User: My target is a DUF6894 domain-containing protein from Alphaproteobacteria: MPRFFFNVHDGSEHPDAEGTELPDIAAARAYAVRYFGDLLRGDPCAFWNGEEWKMEVTDEAGLLLFSLHFHGVDSPALAPHGPTILI

My starting design is a 71-residue minibinder: SPEARRERTAFIIRLRRIDGLRYPGEYPGLAERIEAGLRAVLAEARRKLSPEDAAFLEGLVERLLREMAAQ

This is the structural model for those sequences.
Amino acid sequence: MPRFFFNVHDGSEHPDAEGTELPDIAAARAYAVRYFGDLLRGDPCAFWNGEEWKMEVTDEAGLLLFSLHFHGVDSPALAPHGPTILI
Amino acid sequence: SPEARRERTAFIIRLRRIDGLRYPGEYPGLAERIEAGLRAVLAEARRKLSPEDAAFLEGLVERLLREMAAQ
């Protein structure tokens, strides 16, 4: 059974040295989404501190298979001075 | 705080890795080992984290145990 490594970056680095055995990459993708969801639920307010959160999933050889990226983007309407036209 | 957030994230990761042990396949005593592992991590979290963070992890453990029991 292939082993996948779920490396978490939430403003700090959390490398995965142990890995998780899963049947295939489709299972790894589903597992990654549930895992990332638990991380996000853990501190939703701290997420808005400006850091991009990501999870990079590799195989045993260290080859990047896929990544999940999560960040919030405010519209210009939430800026303190209203929308700004950049030149 | 940044240290409190890092510590909570580390506990969430530990719980997810223990739950991950069930994916290679079922064998006698696996469910009991997973439950014992989850509860041991939760007990450590209760000593180290704020009550609010520990309550979040307790809710996560309860959900994982329900999902495992529903298989």

How does it sit?

Advisor: All structures and outcomes here are computed, not measured. The binder's first helix lays Ile12 and Ile13 against target Val8, Tyr35 and Leu39, while its Arg8, Arg16 and Arg17 pair with target Asp43, Asp38 and Asp16. Its third helix adds Phe56 against target Arg41 and Gly42, and Arg63 against target Asp38.

User: What's the effect of Arg5Tyr/Arg8Phe/Arg16Ser on predicted binding?

Advisor: Strongly negative. No reliable pose emerges, perhaps because the salt bridges to target Asp43 and Asp38 lose an arginine each.

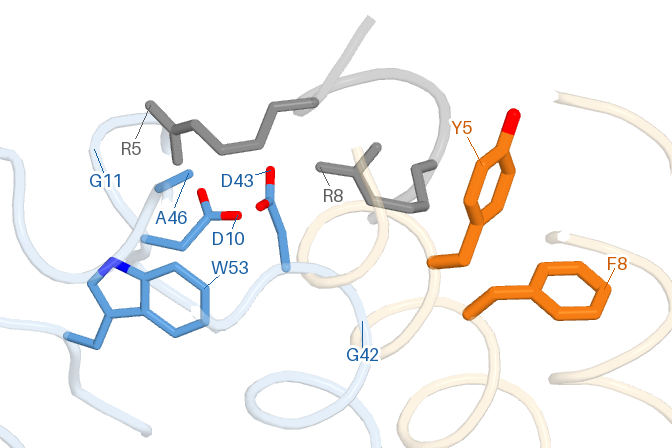
Arg8Phe and Arg5Tyr overlaid on the earlier pose (old side chains gray, new orange), near target Asp10 and Asp43 (blue). These views use one predicted model apiece and draw its polar contacts as dashes; the text goes by what most predictions agree on, which may be fewer bonds.

User: Briefly: Arg16His/Pro24Leu/Leu64Phe and binding?

Advisor: Greatly improves it, as modelled. Binder His16 hydrogen-bonds to target Asp38 and still touches Tyr35, probably easing the old arginine's repulsion from target Arg34. Binder Leu24 rests on target Met1 and Glu21, which proline only grazed, while binder Phe64 makes little contact. The credit cannot be divided, and this candidate becomes the working design.

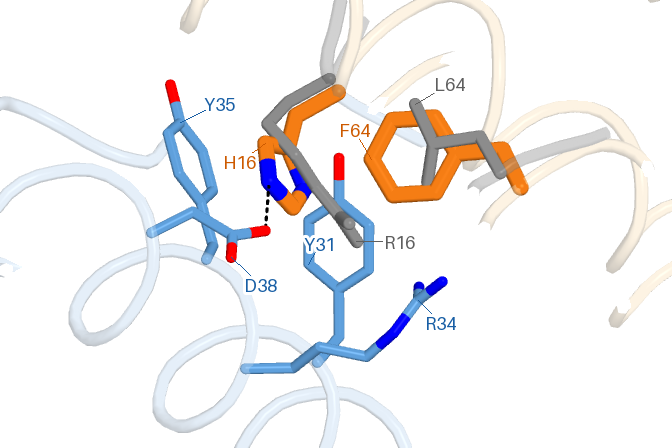
Arg16His and Leu64Phe with target Tyr31, Arg34, Tyr35 and Asp38.

User: After Thr9Ser/Ile13Arg/Arg63Glu, does the binder attach better?

Advisor: No, it is predicted to attach far less well. Binder Arg13 hydrogen-bonds to target His14 but leaves Val8. The other substitutions forfeit a hydrogen bond to target Asp10 and a salt bridge to Asp38.

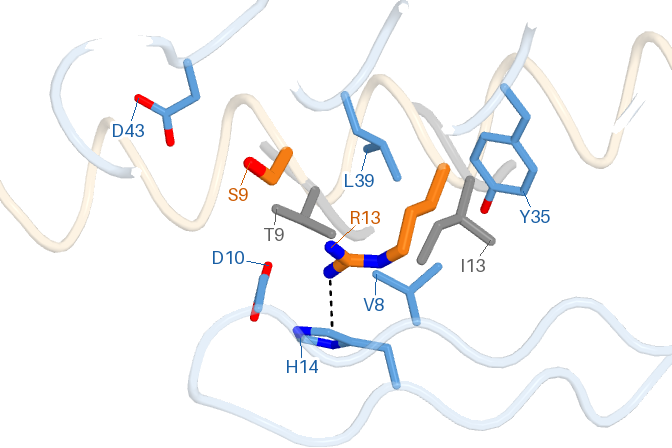
Ile13Arg and Thr9Ser with target Val8, Asp10, His14 and Tyr35.

User: Is Arg8Asn/Tyr23Gly/Leu60Phe deleterious to binding?

Advisor: Yes, severely in the prediction, which finds no dependable pose. Asparagine lacks the charge that paired with target Asp43, and glycine has no side chain to cover target Leu22.

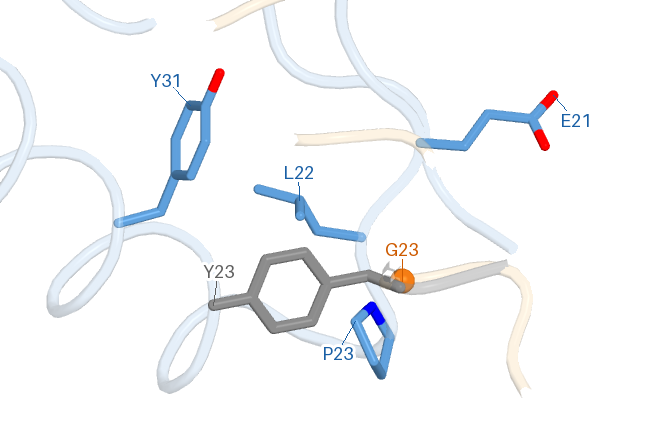
Tyr23Gly overlaid on the earlier pose, near target Leu22 and Tyr31.

User: Tell me what Thr9Ser/Arg17His/Phe64Glu does to affinity.

Advisor: Lowers predicted affinity sharply. Binder His17 hydrogen-bonds to target Asp16 where arginine formed salt bridges with Asp16 and Glu18, and binder Ser9 loses target His14. A new bridge from binder Glu64 to target Arg34 apparently cannot compensate.

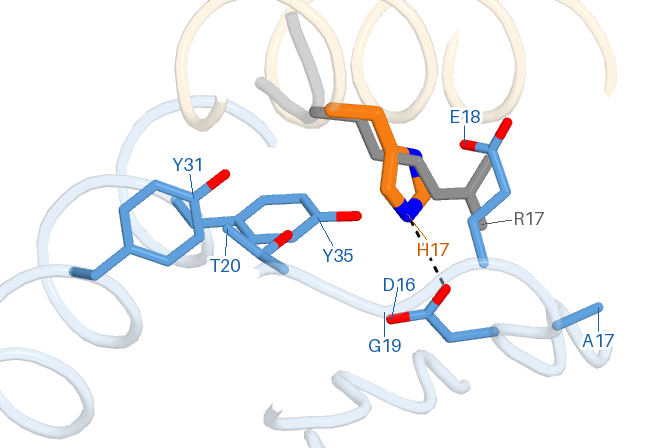
Arg17His with target Asp16 and Glu18.

User: Does Ile12Phe/Leu60Ile/Arg63Gln bind better or worse than the working design?

Advisor: Much worse by prediction, with its placement uncertain. Phenylalanine may crowd target Leu39, where isoleucine fitted, and glutamine cannot keep the salt bridge to target Asp38.

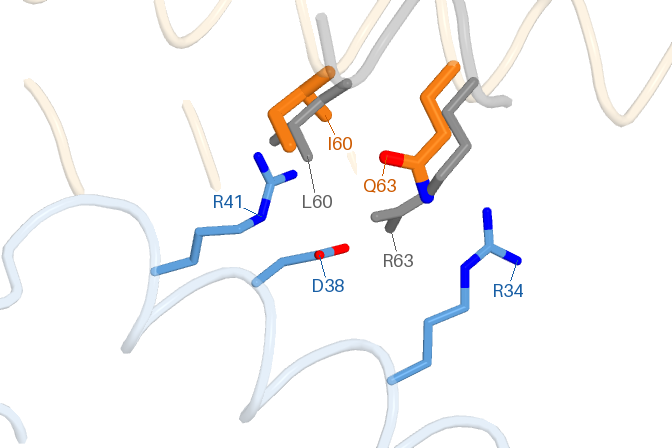
Arg63Gln and Leu60Ile with target Arg34, Asp38 and Arg41.

User: What's the effect of Arg17Gln/Arg22Glu/Phe56Val on modelled binding?

Advisor: Very negative, and no clear pose results. Removing a positive charge near target Arg34 seems not to offset losing the charge that held target Asp16 and Glu18 and the ring that covered Arg41 and Gly42.

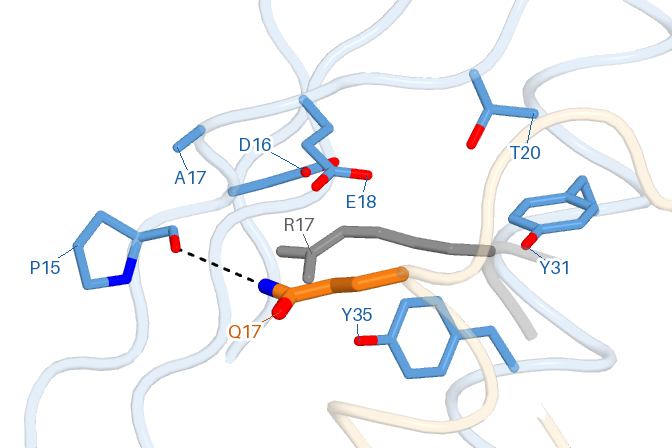
Arg17Gln with target Asp16 and Glu18.

User: Briefly: Arg8Tyr/Ile13Asn/Arg17Gly and binding?

Advisor: Badly impairs predicted binding, leaving the arrangement unresolved. Likely costs are the salt bridges to target Asp43, Asp16 and Glu18, and hydrophobic contact with target Val8 and Tyr35.

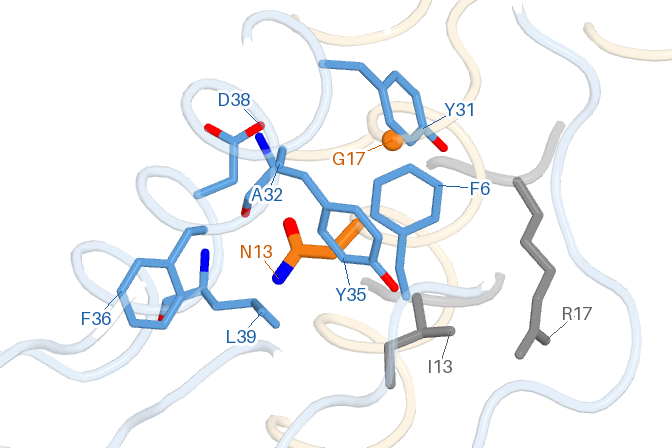
Ile13Asn and Arg17Gly overlaid on the earlier pose, near target Tyr31 and Tyr35.

User: After Tyr23His/Phe56Gln/Phe64Val, does the binder attach better?

Advisor: No, it is expected to attach much less well, and cannot be placed reliably. Smaller, more polar side chains may cover target Leu22, Arg41 and Gly42 less effectively than binder Tyr23 and Phe56.

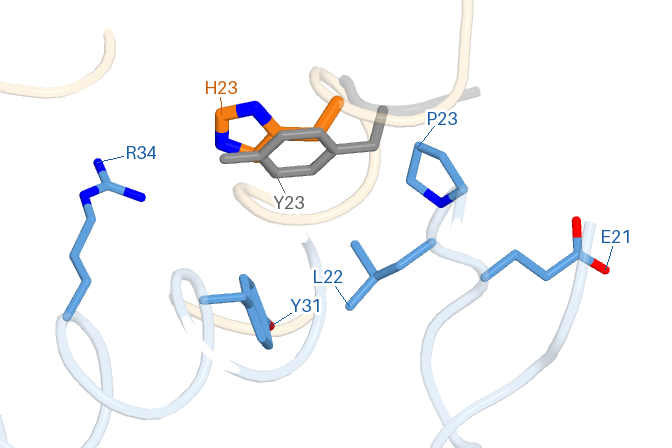
Tyr23His overlaid on the earlier pose, near target Leu22 and Pro23.

User: Is Arg5Tyr/Arg6Gln/Arg17Lys deleterious to predicted binding?

Advisor: Yes, highly, with no trustworthy pose. Lysine keeps the charge facing target Asp16 and Glu18, but has less reach and fewer hydrogen-bond donors than arginine. Binder Arg6's hydrogen bond to target Ser12 may also be missed.

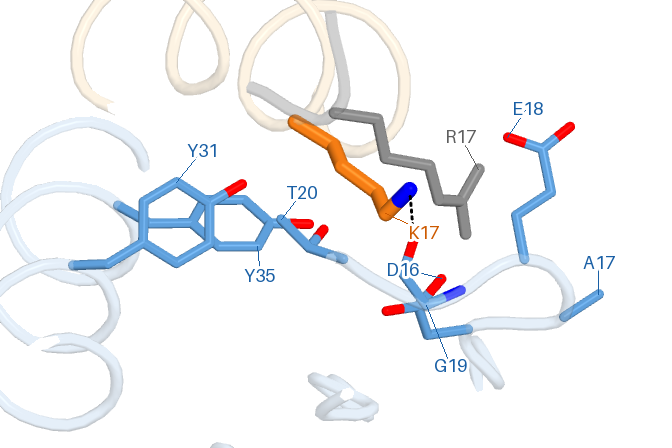
Arg17Lys with target Asp16 and Glu18.

User: Tell me what Arg8Ile/Ile13Leu/Leu24Met does to affinity.

Advisor: Lowers computed affinity greatly, and the docking is uncertain. Isoleucine cannot form a salt bridge with target Asp43, and leucine's different branching may fit target Val8 and His14 poorly.

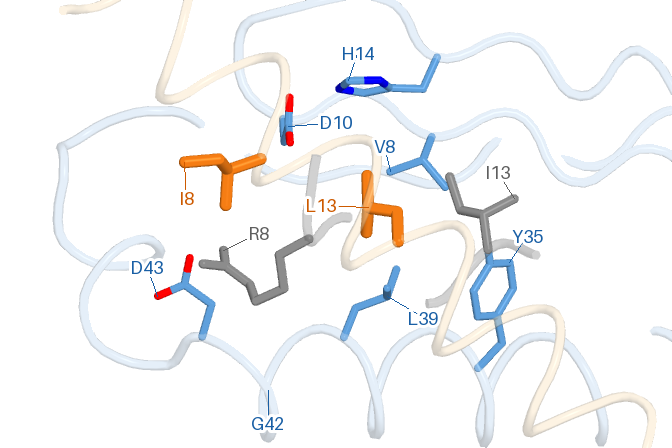
Ile13Leu and Arg8Ile with target Val8, His14 and Asp43.

User: Does Arg8Asn/Ile13Tyr/Phe56Tyr leave binding better or worse?

Advisor: Far worse, as predicted, without a settled pose. Target Asp43 again loses its partner, and tyrosine may fit awkwardly where binder Ile13 met target Val8, His14 and Tyr35.

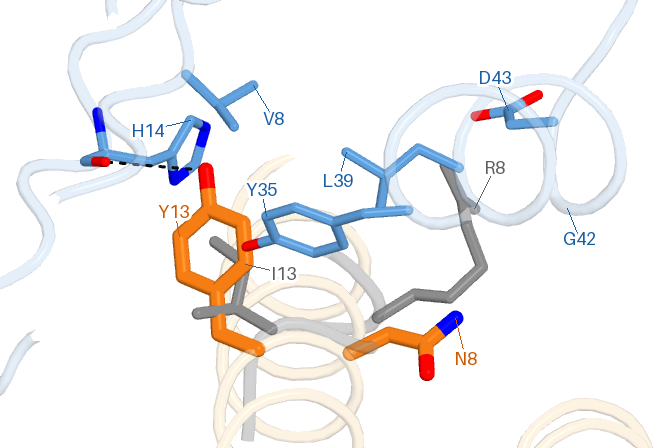
Ile13Tyr and Arg8Asn with target His14, Tyr35 and Asp43.

User: What's the effect of Ile13Leu/Phe56Tyr/Arg63Asp on predicted binding?

Advisor: Negative. Binder Tyr56 adds hydrogen bonds to target Arg41 and the backbone of Asp38 and Gly42, and binder Asp63 bridges to target Arg41. Losses may outweigh these gains: binder Leu13 leaves target Val8 and His14, the bridge to target Asp38 disappears, and binder Thr9 releases target Asp10.

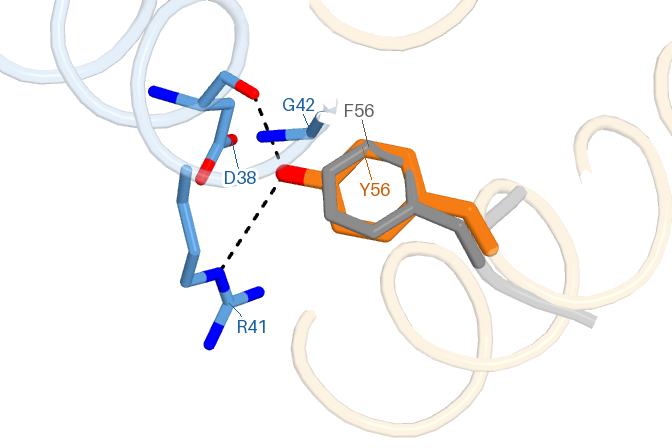
Phe56Tyr with target Asp38, Arg41 and Gly42.

User: Briefly: Arg6Ile/Arg8Ile/Arg22Ala and binding?

Advisor: Impairs it heavily in the model, which offers no convincing pose. Isoleucines can supply neither the hydrogen bond to target Ser12 nor the salt bridge to Asp43, which probably outweighs reduced repulsion from target Arg34.

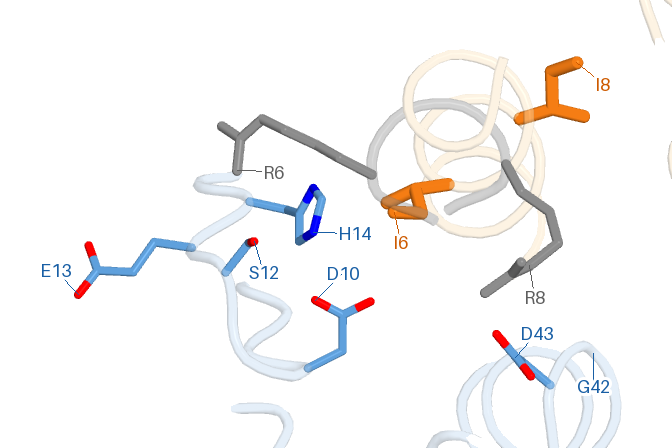
Arg6Ile and Arg8Ile overlaid on the earlier pose, near target Ser12 and Asp43.

User: After Ile13Trp/Gly20Tyr/Arg63Phe, does the binder attach better?

Advisor: No, predicted attachment is far poorer and its geometry unclear. Bulky rings may crowd target Tyr35 and Tyr31, and phenylalanine gives up the salt bridge to target Asp38.

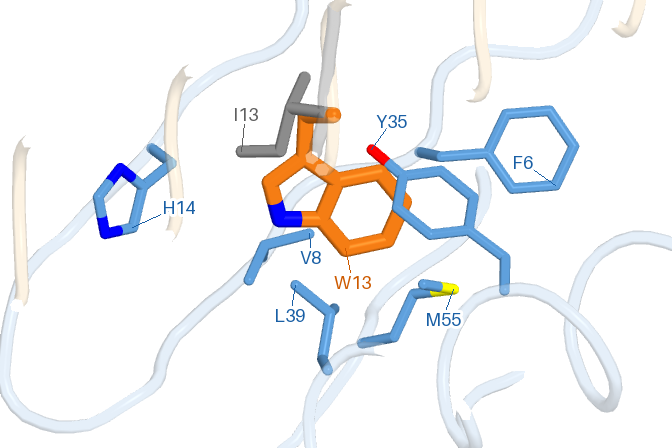
Ile13Trp overlaid on the earlier pose, near target Val8, His14 and Tyr35.

User: Is Ile13Arg/Gly20Ala/Val41Thr deleterious to binding?

Advisor: No, it is predicted to be advantageous, and becomes the working design. Binder Arg13 trades contact with target Val8 for hydrogen bonds to target Tyr35 and the backbone of Phe6, His14 and Pro15. Binder Ala20 sits against target Tyr31, which glycine only brushed, while binder Thr41 makes no lasting target contact. Ile13Arg also appeared in a much poorer candidate, so its value may depend on the accompanying substitutions.

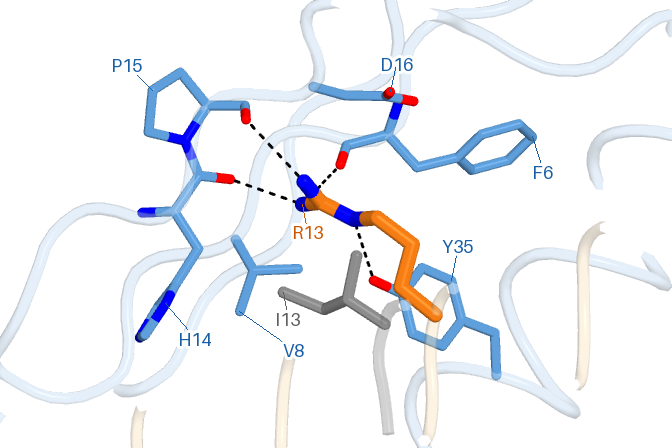
Ile13Arg with target Phe6, His14, Pro15 and Tyr35.

User: Tell me what Arg8Ala/Ile12Glu/Leu60Gly does to affinity.

Advisor: Lowers expected affinity steeply, with no credible pose. Glutamate probably suits target Tyr35 and Leu39 less than hydrophobic isoleucine does. The other substitutions remove the bridge to target Asp43 and leucine's contact with Asp38.

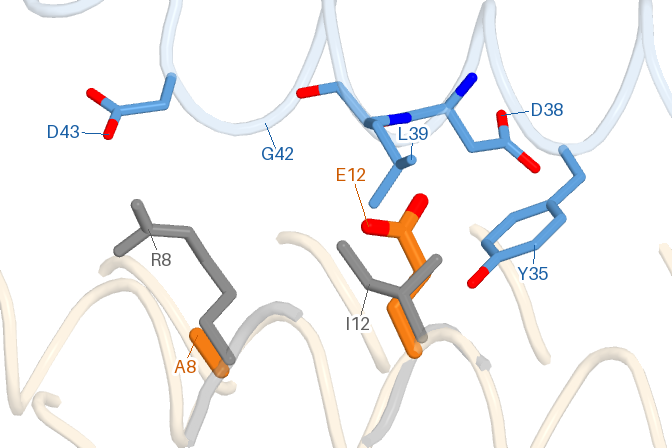
Ile12Glu and Arg8Ala overlaid on the earlier pose, near target Tyr35, Leu39 and Asp43.

User: Which design is best overall?

Advisor: The one combining Arg16His/Pro24Leu/Leu64Phe with Ile13Arg/Gly20Ala/Val41Thr: SPEARRERTAFIRRLHRIDALRYLGEYPGLAERIEAGLRATLAEARRKLSPEDAAFLEGLVERFLREMAAQ

It is predicted to bind far better than the start, through a confidently modelled interface.

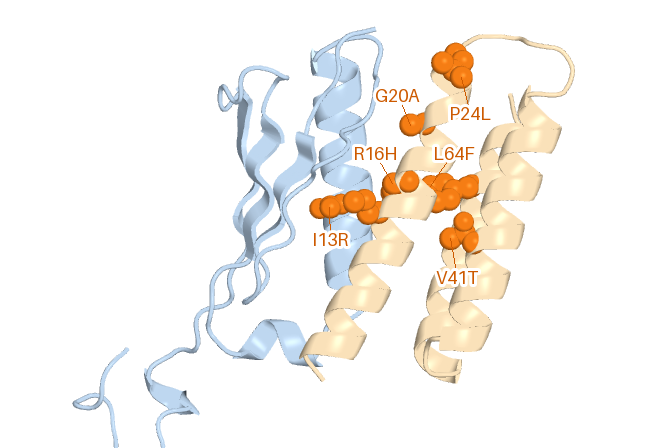
The final complex, with the target pale blue, the binder pale orange and side chains changed from the start as orange spheres.

User: What does this target want from a binder?

Advisor: Substitutions always came in groups, so individual preferences are inferred. The predictions favor arginines at binder positions 5, 8, 17 and 63, facing target Asp10, Asp43, Glu18 and Asp38. Beside target Arg34, however, they favor histidine at binder position 16, which can hydrogen-bond without a full positive charge.

They also favor binder Thr9 and Ile12 against target Leu39, a hydrogen-bonding Arg13 reaching the target's backbone, and a small Ala20 against target Tyr31. Binder Tyr23, Phe56 and Leu60 supply aromatic and hydrophobic cover around target Leu22, Arg41 and Asp38.

They disfavor stripping those salt-bridging arginines, especially binder Arg8 and Arg17, putting rings at binder positions 12, 13 or 20, placing an acid at 12, or shrinking the aromatics at 23 and 56.